# Reading a binding site on a Fido domain-containing protein, one side chain at a time

The most distinctive residue of this site is a phenylalanine in a loop of the target. It is large, greasy and aromatic, and side chains from two different helices of the binder gather against it. Beyond it runs a strip of leucines and valines on the target's helices, edged with charged residues. What does such a surface ask of a protein that tries to hold it?

The target is a Fido domain-containing protein from the Patescibacteria group, and the binder is a small designed protein of 63 residues. Every structure and every outcome described here is a computer prediction; nothing has been measured in a laboratory.

Target sequence: MTSAKKTFQPVTLSGVCLIYELLHKNGFVSFPLTGGGKQKVDALVANINGSYFGVTPYETAELRAVAYLYFLIKDHPFTDGNKRTASLVFEVVCEMNSLKPNYQDFTLDALAVFIEKTREPDHQDVIRKLAKELFLKHEPERF

Starting binder: MSLRRLIAVLANWAYREYRRELERRGGKPTPEELREIYRKVAKFVENVEQFIRDNPDETITEQ

Predicted complex (target, then binder):
């Protein structure tokens, strides 16, 4: 009997936008979602979850979850609240995929500030290292 | 993911945000400040529940 392959449960464009709108309605972010912001989210969600001709840049649920956190901050889709929105989206996507990030050495808000301030050009390398730190004792299942 | 689990994630996140803001100003929150945090979290949860009721065809995850 072969084991079923693990399937990643993404937060969609609509999901990120709904989360942002909830934060705006409840005073956690100050500005409405813009059309340009929505388009940036569309692109980053597609790039995180894309698989073209057998190439999958983020091969595990752990890598994809960190990629949401990373690119929602780095691509800066919103006028304000990118770290806040990214942090909540990260927690939602982790819950959806039964991922249990370990915050012993870094709080999530400190991690978000680190991502915002880092100037490392190799985004995939940063994402891989962060995923290793957050999920240290877990061997990720590949898609 | 169930609605209950989603609401729990959102509520726990909101609690941490409100509490972190108070603790960043120094010291532990007073009992009055904690009660206000709980009230704000409860209102946030009501808003999430209302939003989901008003948008039954929309999902956070893939269709």
């Amino acid at each position: 009997m072969t084991s079923a392959k693990k399937t990643f449960q993404p937060v969609t464009l609509s999901g990120v936008c709904l989360i942002y709108e909830l934060l705006h309605k409840n005073g956690f972010v100050s500005f409405p979602l813009t059309g340009g912001g929505k388009q940036k989210v569309d692109a980053l969600v597609a790039n995180i979850n894309g698989s073209y001709f057998g190439v999958t840049p983020y091969e595990t649920a752990e890598l994809r979850a960190v990629a949401y956190l990373y690119f929602l901050i780095k691509d800066h889709p919103f006028t304000d609240g990118n770290k806040r929105t990214a942090s909540l989206v990260f927690e939602v996507v982790c819950e959806m995929n039964s991922l249990k990030p370990n915050y012993q050495d870094f709080t999530l808000d400190a991690l978000a500030v680190f991502i915002e301030k880092t100037r490392e050009p190799d985004h995939q390398d940063v994402i891989r290292k962060l995923a290793k730190e957050l999920f240290l004792k877990h061997e990720p299942e590949r898609f | 993911m169930s609605l209950r689990r989603l609401i729990a994630v959102l509520a726990n996140w909101a609690y941490r945000e409100y509490r972190r803001e108070l603790e960043r100003r120094g010291g532990k929150p007073t009992p009055e400040e904690l009660r206000e945090i709980y009230r704000k979290v409860a209102k946030f949860v009501e808003n999430v529940e209302q939003f989901i009721r008003d948008n039954p065809d929309e999902t956070i995850t893939e269709q």

The phenylalanine is the target's Phe28. In the starting model, the binder's first helix brings Trp13, Ala14, Glu17 and Tyr18 to it, and the second helix brings Phe44 and Asn47. The greasy strip includes the target's Leu18, Leu22, Leu23, Leu88 and Val92, with Arg84, Glu91, Glu95 and Asp109 supplying charge. The binder ends in a loose tail that lies along another part of the target.

Each trial makes one substitution in the incumbent, the best design so far. A substitution is carried forward only if the predicted binding improves.

## The tail of the binder

Begin with Thr59, in the binder's C-terminal tail. Its contact with the target is slight, a brush against Ser14, Gly15 and Leu18. Is binding predicted to be better after Thr59→Lys, or not?

Not better; the prediction is about unchanged, and the incumbent stays. Lys59 makes similarly light contact with the same target residues and also grazes the target's Thr12. Neither side chain seems to have much to do here, which probably explains why a longer, charged one changes so little.

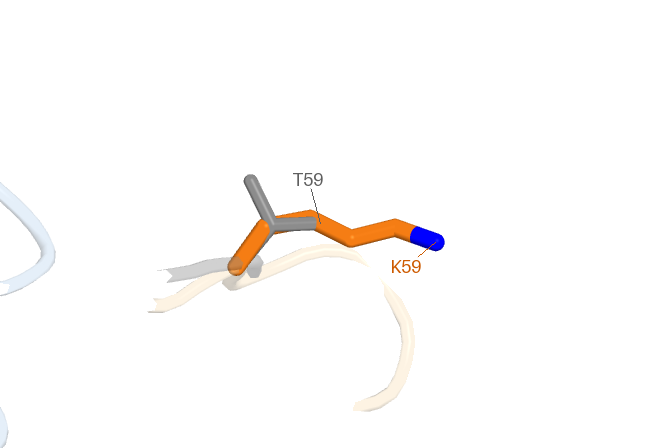
Close-up of Thr59→Lys, with the old side chain in gray and the new one in orange; target residues are drawn in blue, but none is close enough to appear. Each close-up shows one of several predicted models, with close polar atoms joined by dashes; a bond that most other predictions lack is treated as absent in the text.

Next to it is Ile60, a greasy tail residue that rests against the target's Val11, Gly15 and Ile19. In the computational model, does Ile60→Val tighten or loosen the complex?

Neither; the modelled complex holds about as well as before, and Ile60 remains. Val60 still touches the target's Val11, and its backbone hydrogen-bonds with the backbone of the target's Thr12. Valine is a little smaller but just as greasy, so the two may be near equivalents at this spot.

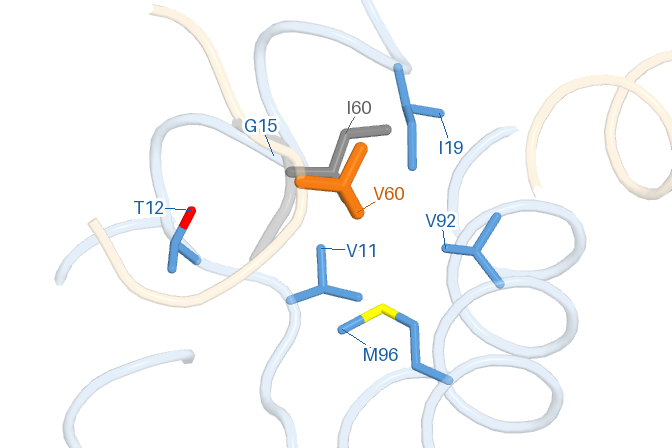
Close-up of Ile60→Val, with the target's Val11, Thr12, Gly15, Ile19, Val92 and Met96 drawn.

## The tryptophan and the two ends of the chain

Trp13 sits in the middle of the binder's first helix, covering the target's Leu23, Phe28, Arg84 and Leu88. True or false: the Trp13→Glu variant is predicted to bind the target less tightly than the incumbent does?

True, and by a large margin. With Glu13 in place, the model no longer settles on a placement it can trust, so there are no new contacts to read. The likely reason is polarity: a charged side chain is a poor replacement for a broad aromatic one among greasy neighbors.

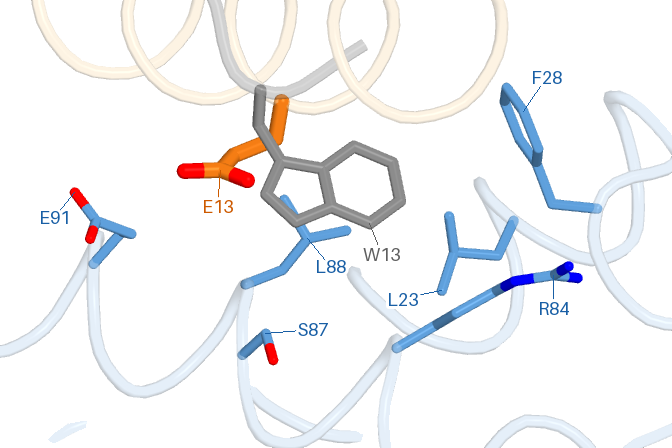
Close-up of Trp13→Glu, with the target's Leu23, Phe28, Arg84, Ser87, Leu88 and Glu91 drawn.

Back in the tail, Glu62 is almost at the end of the chain, where it only skims the target's Thr12. Is binding predicted to be better after Glu62→Pro, or not?

Better, yes. Pro62 is carried forward in the incumbent. Its own contacts are still faint, now with the target's Gln9 and Met96, so they hardly account for the gain. Losing a negative charge may help, but that is only a guess.

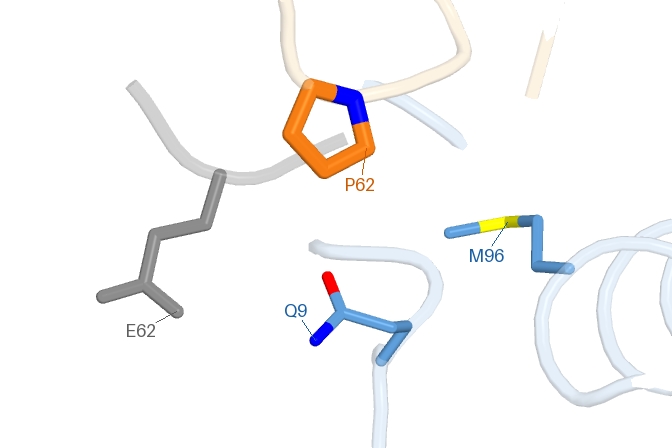
Close-up of Glu62→Pro, the old binder laid onto the new pose, with the target's Gln9 and Met96 drawn.

Return to Trp13, which in the incumbent also hydrogen-bonds to the target's Ser87, besides covering Leu23, Phe28, Arg84 and Leu88. In the computational model, does Trp13→Val tighten or loosen the complex?

It loosens the complex, and severely. Once more the model offers no pose worth trusting. Valine is greasy, so polarity cannot be the whole story at this position; it is also much smaller than tryptophan, and probably leaves much of the target's surface uncovered.

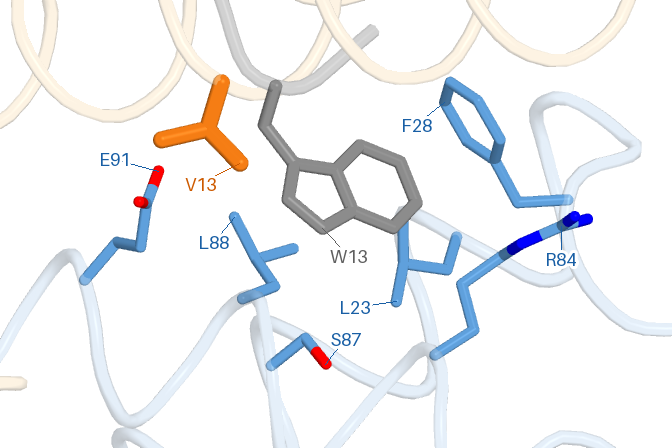
Close-up of Trp13→Val, with the target's Leu23, Phe28, Arg84, Ser87, Leu88 and Glu91 drawn.

At the other end of the chain, Met1 lies in a short loop ahead of the first helix, against the target's Glu95 and Met96. True or false: the Met1→Glu variant is predicted to bind less tightly than the incumbent?

True, it is expected to bind less tightly. Glu1 finds no lasting contact with the target, and farther away the binder's Phe51 loses its contact with the target's Lys25. A charged side chain is probably a weak partner for the greasy Met96, and the target's Glu95 carries the same charge as the newcomer.

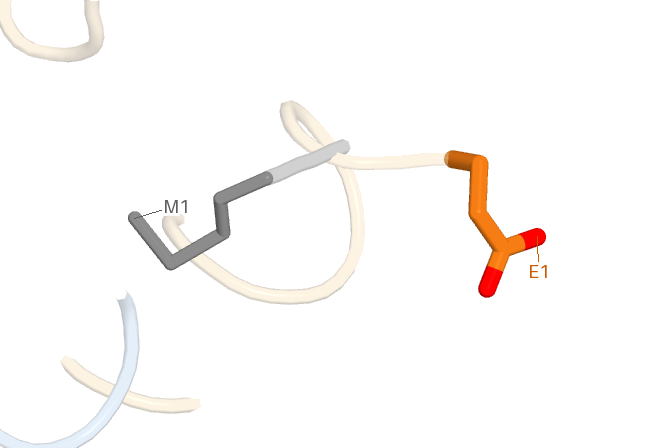
Close-up of Met1→Glu, the old binder laid onto the new pose, with no target residue close enough to be drawn.

Would the opposite charge fare differently? Met1 still rests on the target's Glu95 and Met96 in the incumbent, and lysine could in principle pair with that glutamate. Is binding predicted to be better after Met1→Lys, or not?

Not. It is predicted to be worse. Lys1 does not settle against the target either, and no pairing with Glu95 appears. Since both charges fail here, the loss is more likely to come from giving up methionine's greasy contact than from the sign of the charge.

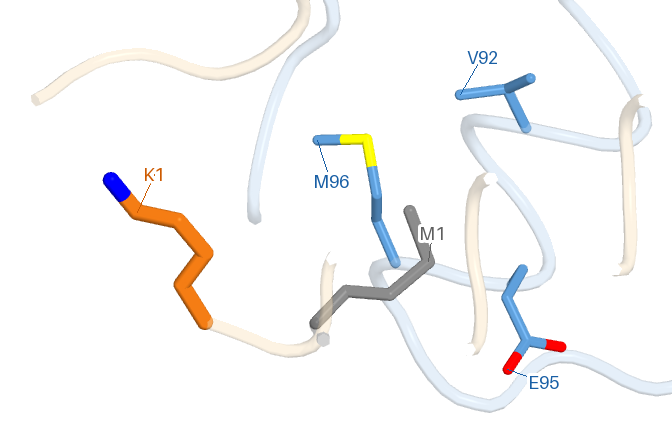
Close-up of Met1→Lys, with the target's Val92, Glu95 and Met96 drawn.

Tyrosine is aromatic, so it is a closer relative of tryptophan than either glutamate or valine. Trp13 still covers the target's Leu23, Phe28, Arg84 and Leu88 and hydrogen-bonds to its Ser87. In the computational model, does Trp13→Tyr tighten or loosen the complex?

It loosens the complex, again by a large amount. This time there is a pose to inspect. Tyr13 keeps its contact with the target's Leu23 and Leu88 and hydrogen-bonds to the backbone of Arg84, but it no longer reaches Phe28. The binder's Ala14 now touches Phe28, evidently without making up the difference. An aromatic ring alone seems insufficient; tryptophan's greater size appears to matter too.

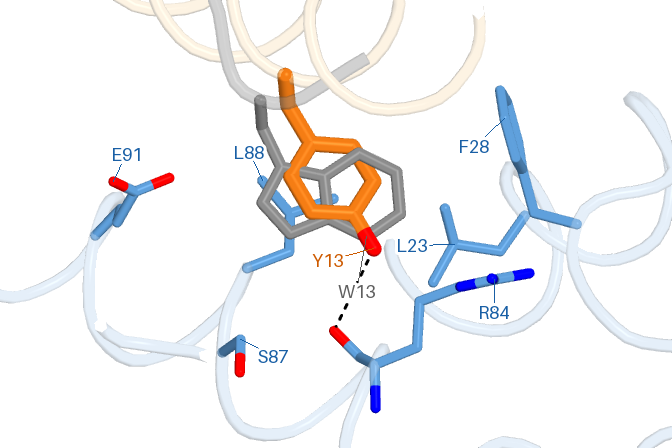
Close-up of Trp13→Tyr, with the target's Leu23, Phe28, Arg84, Ser87, Leu88 and Glu91 drawn.

## The first helix, nearer its start

Val9 is one helical turn before Trp13, and it nestles against the target's Glu91, Val92 and Glu95. True or false: the Val9→Phe variant is predicted to bind less tightly than the incumbent?

True, it is predicted to bind less tightly. Phe9 touches the same three target residues, so its own contacts do not reveal a fault. Nearby, however, the binder's Leu6 loses its hold on the target's Val92, and in the tail Ile60 leaves Ile19 while its backbone gains hydrogen bonds to Thr12. Perhaps the larger ring is simply too big for its surroundings.

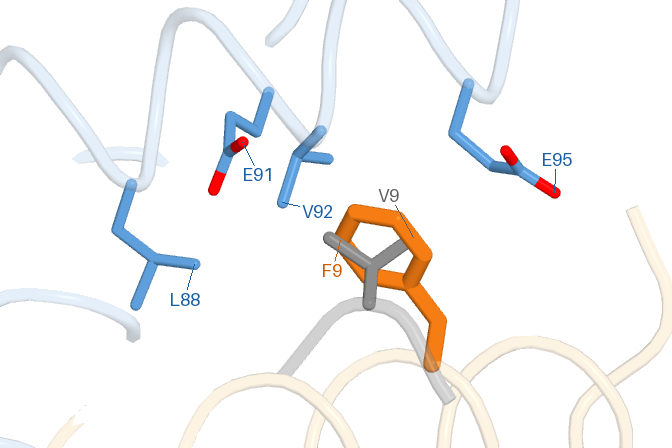
Close-up of Val9→Phe, with the target's Leu88, Glu91, Val92 and Glu95 drawn.

## The second helix

Val48 belongs to the binder's second helix and has only a marginal contact with the target's Leu22. Is binding predicted to be better after Val48→Ser, or not?

Better, yes, and Ser48 joins Pro62 in the incumbent. Ser48 now sits firmly against Leu22, as does the binder's Ile52. Asp57 gains a hydrogen bond to the target's Ser14, and Ile60 exchanges Leu18 for Val92. Asn47 gives up some of its packing on Asn26. A smaller side chain may let the surfaces come together more closely, though with so many contacts shifting this remains tentative.

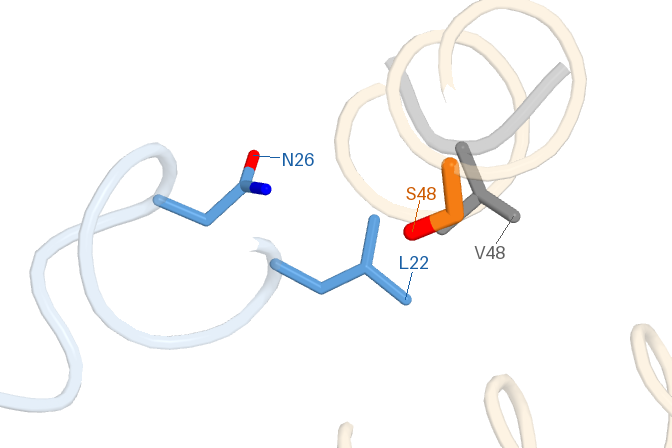
Close-up of Val48→Ser, with the target's Leu22 and Asn26 drawn.

Ile52 lies one turn further along the same helix, pressed against the target's Leu22. In the computational model, does Ile52→Ser tighten or loosen the complex?

It loosens the complex, by a wide margin. Ser52 has no steady contact with the target. Asp57 loses its hydrogen bond to Ser14 and Ile60 its contact with Val92, while Phe44 gains Leu23 and Thr61 gains Met96. Serine is small and polar, so it probably cannot replace isoleucine's greasy contact with the leucines.

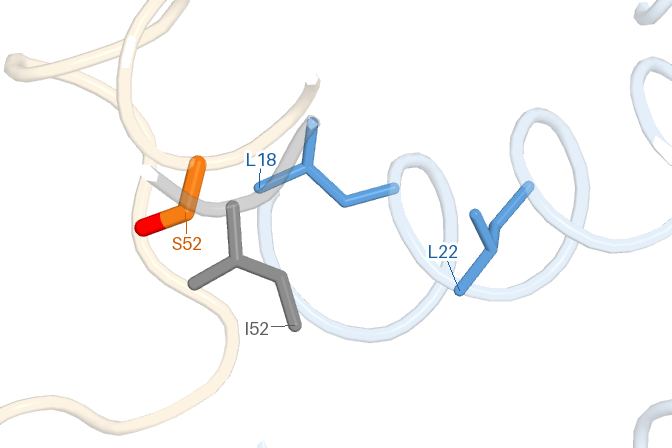
Close-up of Ile52→Ser, with the target's Leu18 and Leu22 drawn.

Phe44 approaches the distinctive Phe28 from the second helix and also touches the target's Asn26. True or false: the Phe44→Leu variant is predicted to bind less tightly than the incumbent?

False; the predicted binding is roughly equal, and Phe44 stays. Leu44 rests on the same two target residues. Around it, the binder's Ser48 exchanges its packing on Leu22 for a hydrogen bond to Asn26, Leu10 loses Leu88, and Asp57 loses Ser14, while Met1 gains Val92 and Ala14 gains Phe28. Leucine is greasy and fairly large, which may be all that this position needs.

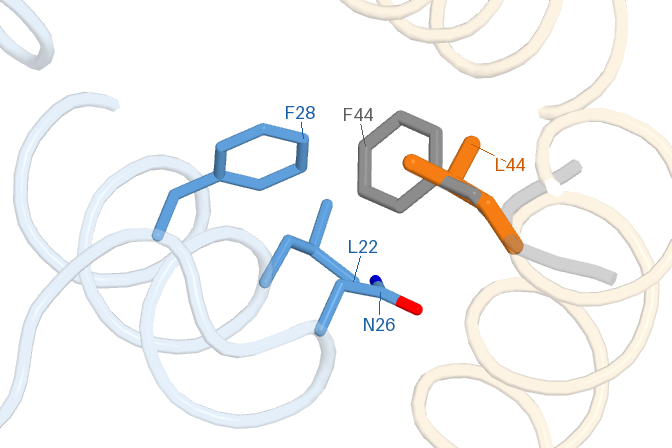
Close-up of Phe44→Leu, with the target's Leu22, Asn26 and Phe28 drawn.

Phe51 spreads over the target's Leu18, Glu21, Leu22 and Lys25, a patch that is part greasy and part charged. Is binding predicted to be better after Phe51→Glu, or not?

Not better; about unchanged. Glu51 gives up Leu18 and Glu21 but keeps Leu22 and Lys25, and it forms a salt bridge with that lysine. The attraction between opposite charges may repay what is lost in greasy contact. In the tail, Ile60 also picks up contacts with Val11 and Met96. Phe51 remains in the incumbent.

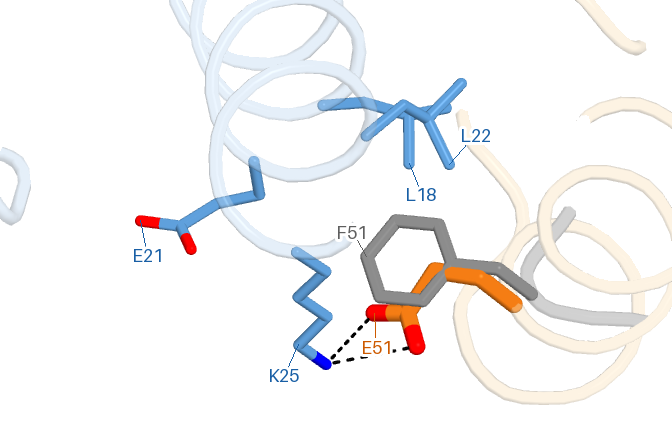
Close-up of Phe51→Glu, with the target's Leu18, Glu21, Leu22 and Lys25 drawn.

## Charge and grease along the first helix

Arg5, near the start of the first helix, is devoted to the target's Glu95: it packs on it, forms a salt bridge with it, and hydrogen-bonds to its backbone. In the computational model, does Arg5→Gln tighten or loosen the complex?

Neither; the modelled complex is about as tight as before, and Arg5 is kept. Gln5 has no charge and so no salt bridge, but it still hydrogen-bonds to Glu95. That polar link may be enough here, with the full charge adding little.

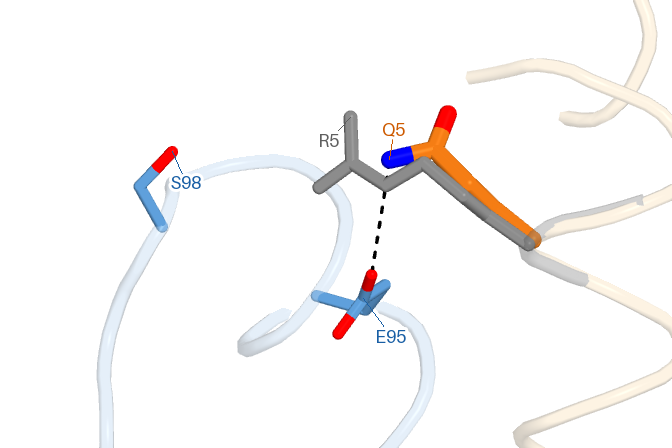
Close-up of Arg5→Gln, with the target's Glu95 and Ser98 drawn.

Leu10 faces the greasy strip, packed against the target's Leu22 and Leu88. True or false: the Leu10→Met variant is predicted to bind less tightly than the incumbent?

True, it is expected to bind less tightly. Met10 touches the same two leucines. Elsewhere, Asp57 loses its hydrogen bond to Ser14, while the backbone of Thr59 gains one to that same serine, Ile60 gains Val11 and Thr61 gains Met96. These contacts do not explain the loss; the difference in shape between two greasy side chains may be too fine for a contact list to show.

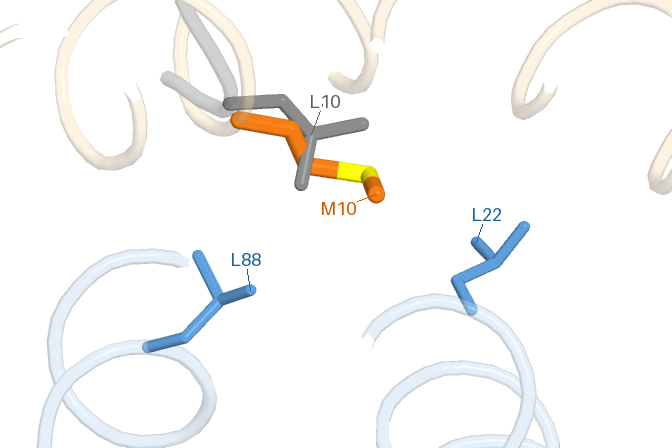
Close-up of Leu10→Met, with the target's Leu22 and Leu88 drawn.

## Where the tail meets the helices

Glu58 opens the tail, just after the second helix. In the incumbent it has no steady contact with the target. Is binding predicted to be better after Glu58→Tyr, or not?

Better, yes, and Tyr58 joins Ser48 and Pro62 in the incumbent. Tyr58 packs against the target's Cys17 and Leu18, and the backbone of Thr59 now hydrogen-bonds to Thr12 and Ser14. There are costs: Asp57 loses its bond to Ser14, Ile60 leaves Ile19, and Ile52 moves from Leu22 to Leu18. A large aromatic side chain probably suits this greasy spot better than a charged one.

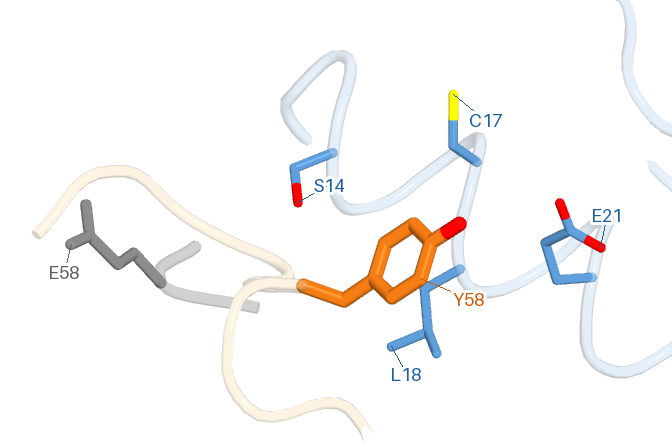
Close-up of Glu58→Tyr, the old binder laid onto the new pose, with the target's Ser14, Cys17, Leu18 and Glu21 drawn.

Leu6, on the first helix, leans on the target's Val92. In the computational model, does Leu6→Phe tighten or loosen the complex?

Neither; the prediction is about the same, so Leu6 stays. Yet Phe6 reaches much further, touching Leu18, Ile19 and Leu22 as well as Val92, and the binder's Trp13 gains a hydrogen bond to Ser87. The contacts alone do not say why this wider reach brings no predicted benefit.

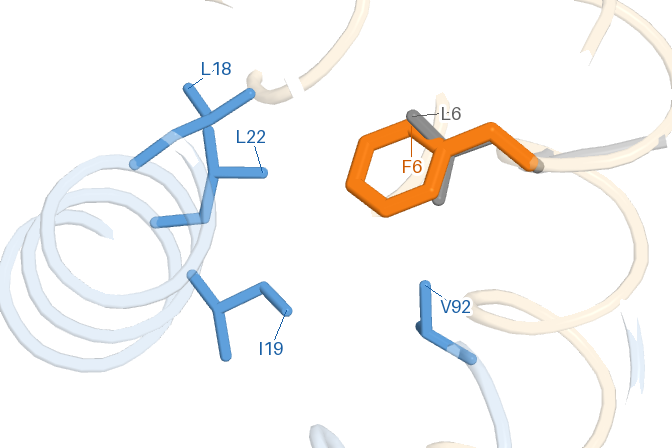
Close-up of Leu6→Phe, with the target's Leu18, Ile19, Leu22 and Val92 drawn.

Thr59 deserves another look, because its surroundings have changed. Beside Tyr58, its backbone now hydrogen-bonds to the target's Thr12 and Ser14, and to the backbone of Gly15. True or false: the Thr59→Lys variant is predicted to bind less tightly than this incumbent?

False; the predicted binding is roughly equal, and Thr59 is retained. Lys59 keeps every one of those hydrogen bonds. They come from the backbone, which both residues share, so the identity of the side chain probably matters little.

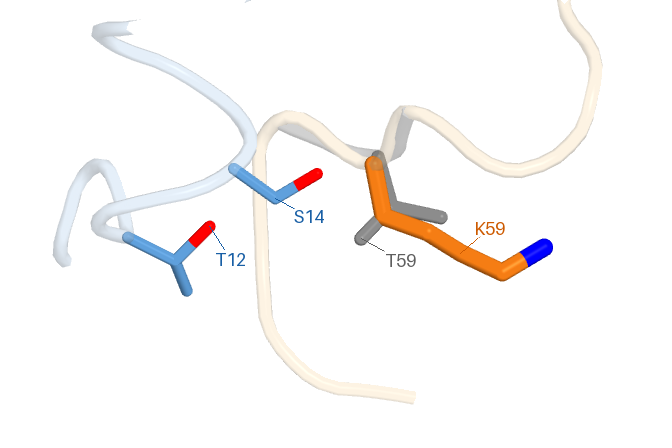
Close-up of Thr59→Lys beside Tyr58, with the target's Thr12 and Ser14 drawn.

Phe51 still covers the target's Leu18, Glu21, Leu22 and Lys25. Tryptophan is larger and also aromatic. Is binding predicted to be better after Phe51→Trp, or not?

Not. It is predicted to be worse, and Phe51 stays. Trp51 touches the same four target residues, so the contacts show no obvious cause. Its extra bulk may fit less comfortably in the space that phenylalanine fills.

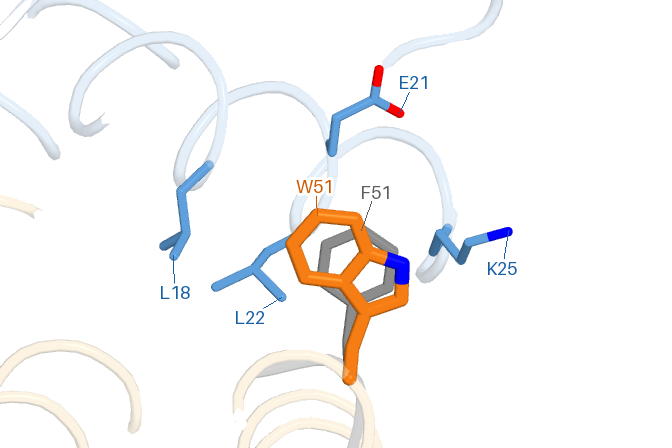
Close-up of Phe51→Trp, with the target's Leu18, Glu21, Leu22 and Lys25 drawn.

## What this target wants from a binder

The overall best design carries Ser48, Tyr58 and Pro62, and it is predicted to bind far better than the starting binder.

Final binder: MSLRRLIAVLANWAYREYRRELERRGGKPTPEELREIYRKVAKFVENSEQFIRDNPDYTITPQ

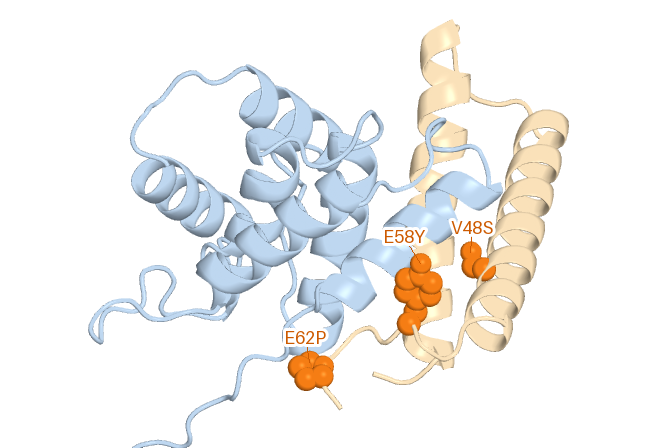
The whole final complex, target in pale blue and binder in pale orange, with the side chains that differ from the start shown as orange spheres.

The predictions favor a greasy core with tryptophan at its center. At position 13, a charged, a small greasy and a smaller aromatic side chain all cost a great deal, so both size and aromatic character seem to be wanted where the target offers Leu23, Phe28, Arg84 and Leu88. Position 52 also carries much of the interface: it favors isoleucine over serine beside the target's Leu18 and Leu22.

Around that core, fit appears to matter as much as greasiness. Valine is favored over phenylalanine at position 9, leucine over methionine at position 10, and phenylalanine over tryptophan at position 51, although the contacts barely change in any of these cases. Touching the same residues is no guarantee of equal predicted binding, and the wider reach of phenylalanine at position 6 earns nothing. At position 1, methionine is favored over either charge.

Other positions are more forgiving. Leucine can stand in for phenylalanine at position 44, glutamate for phenylalanine at position 51, and glutamine for arginine at position 5. Position 60 accepts isoleucine or valine, and position 59 accepts threonine or lysine, its useful contacts coming from the backbone.

The predicted gains come from serine at position 48, tyrosine at position 58 and proline at position 62. Tyrosine has the clearest rationale, since it covers the target's Cys17 and Leu18; the reasons for serine are tentative, and those for proline more so. The final model also pairs the binder's Arg16, Glu17 and Arg20 with the target's Glu91, Arg84 and Asp109. These pairings look sensible, but no trial tests them.

For a new binder to this site, then, the predictions favor protecting the tryptophan and the isoleucine first, avoiding charge or lost bulk at the greasy center, and being wary of enlarging side chains that already fit.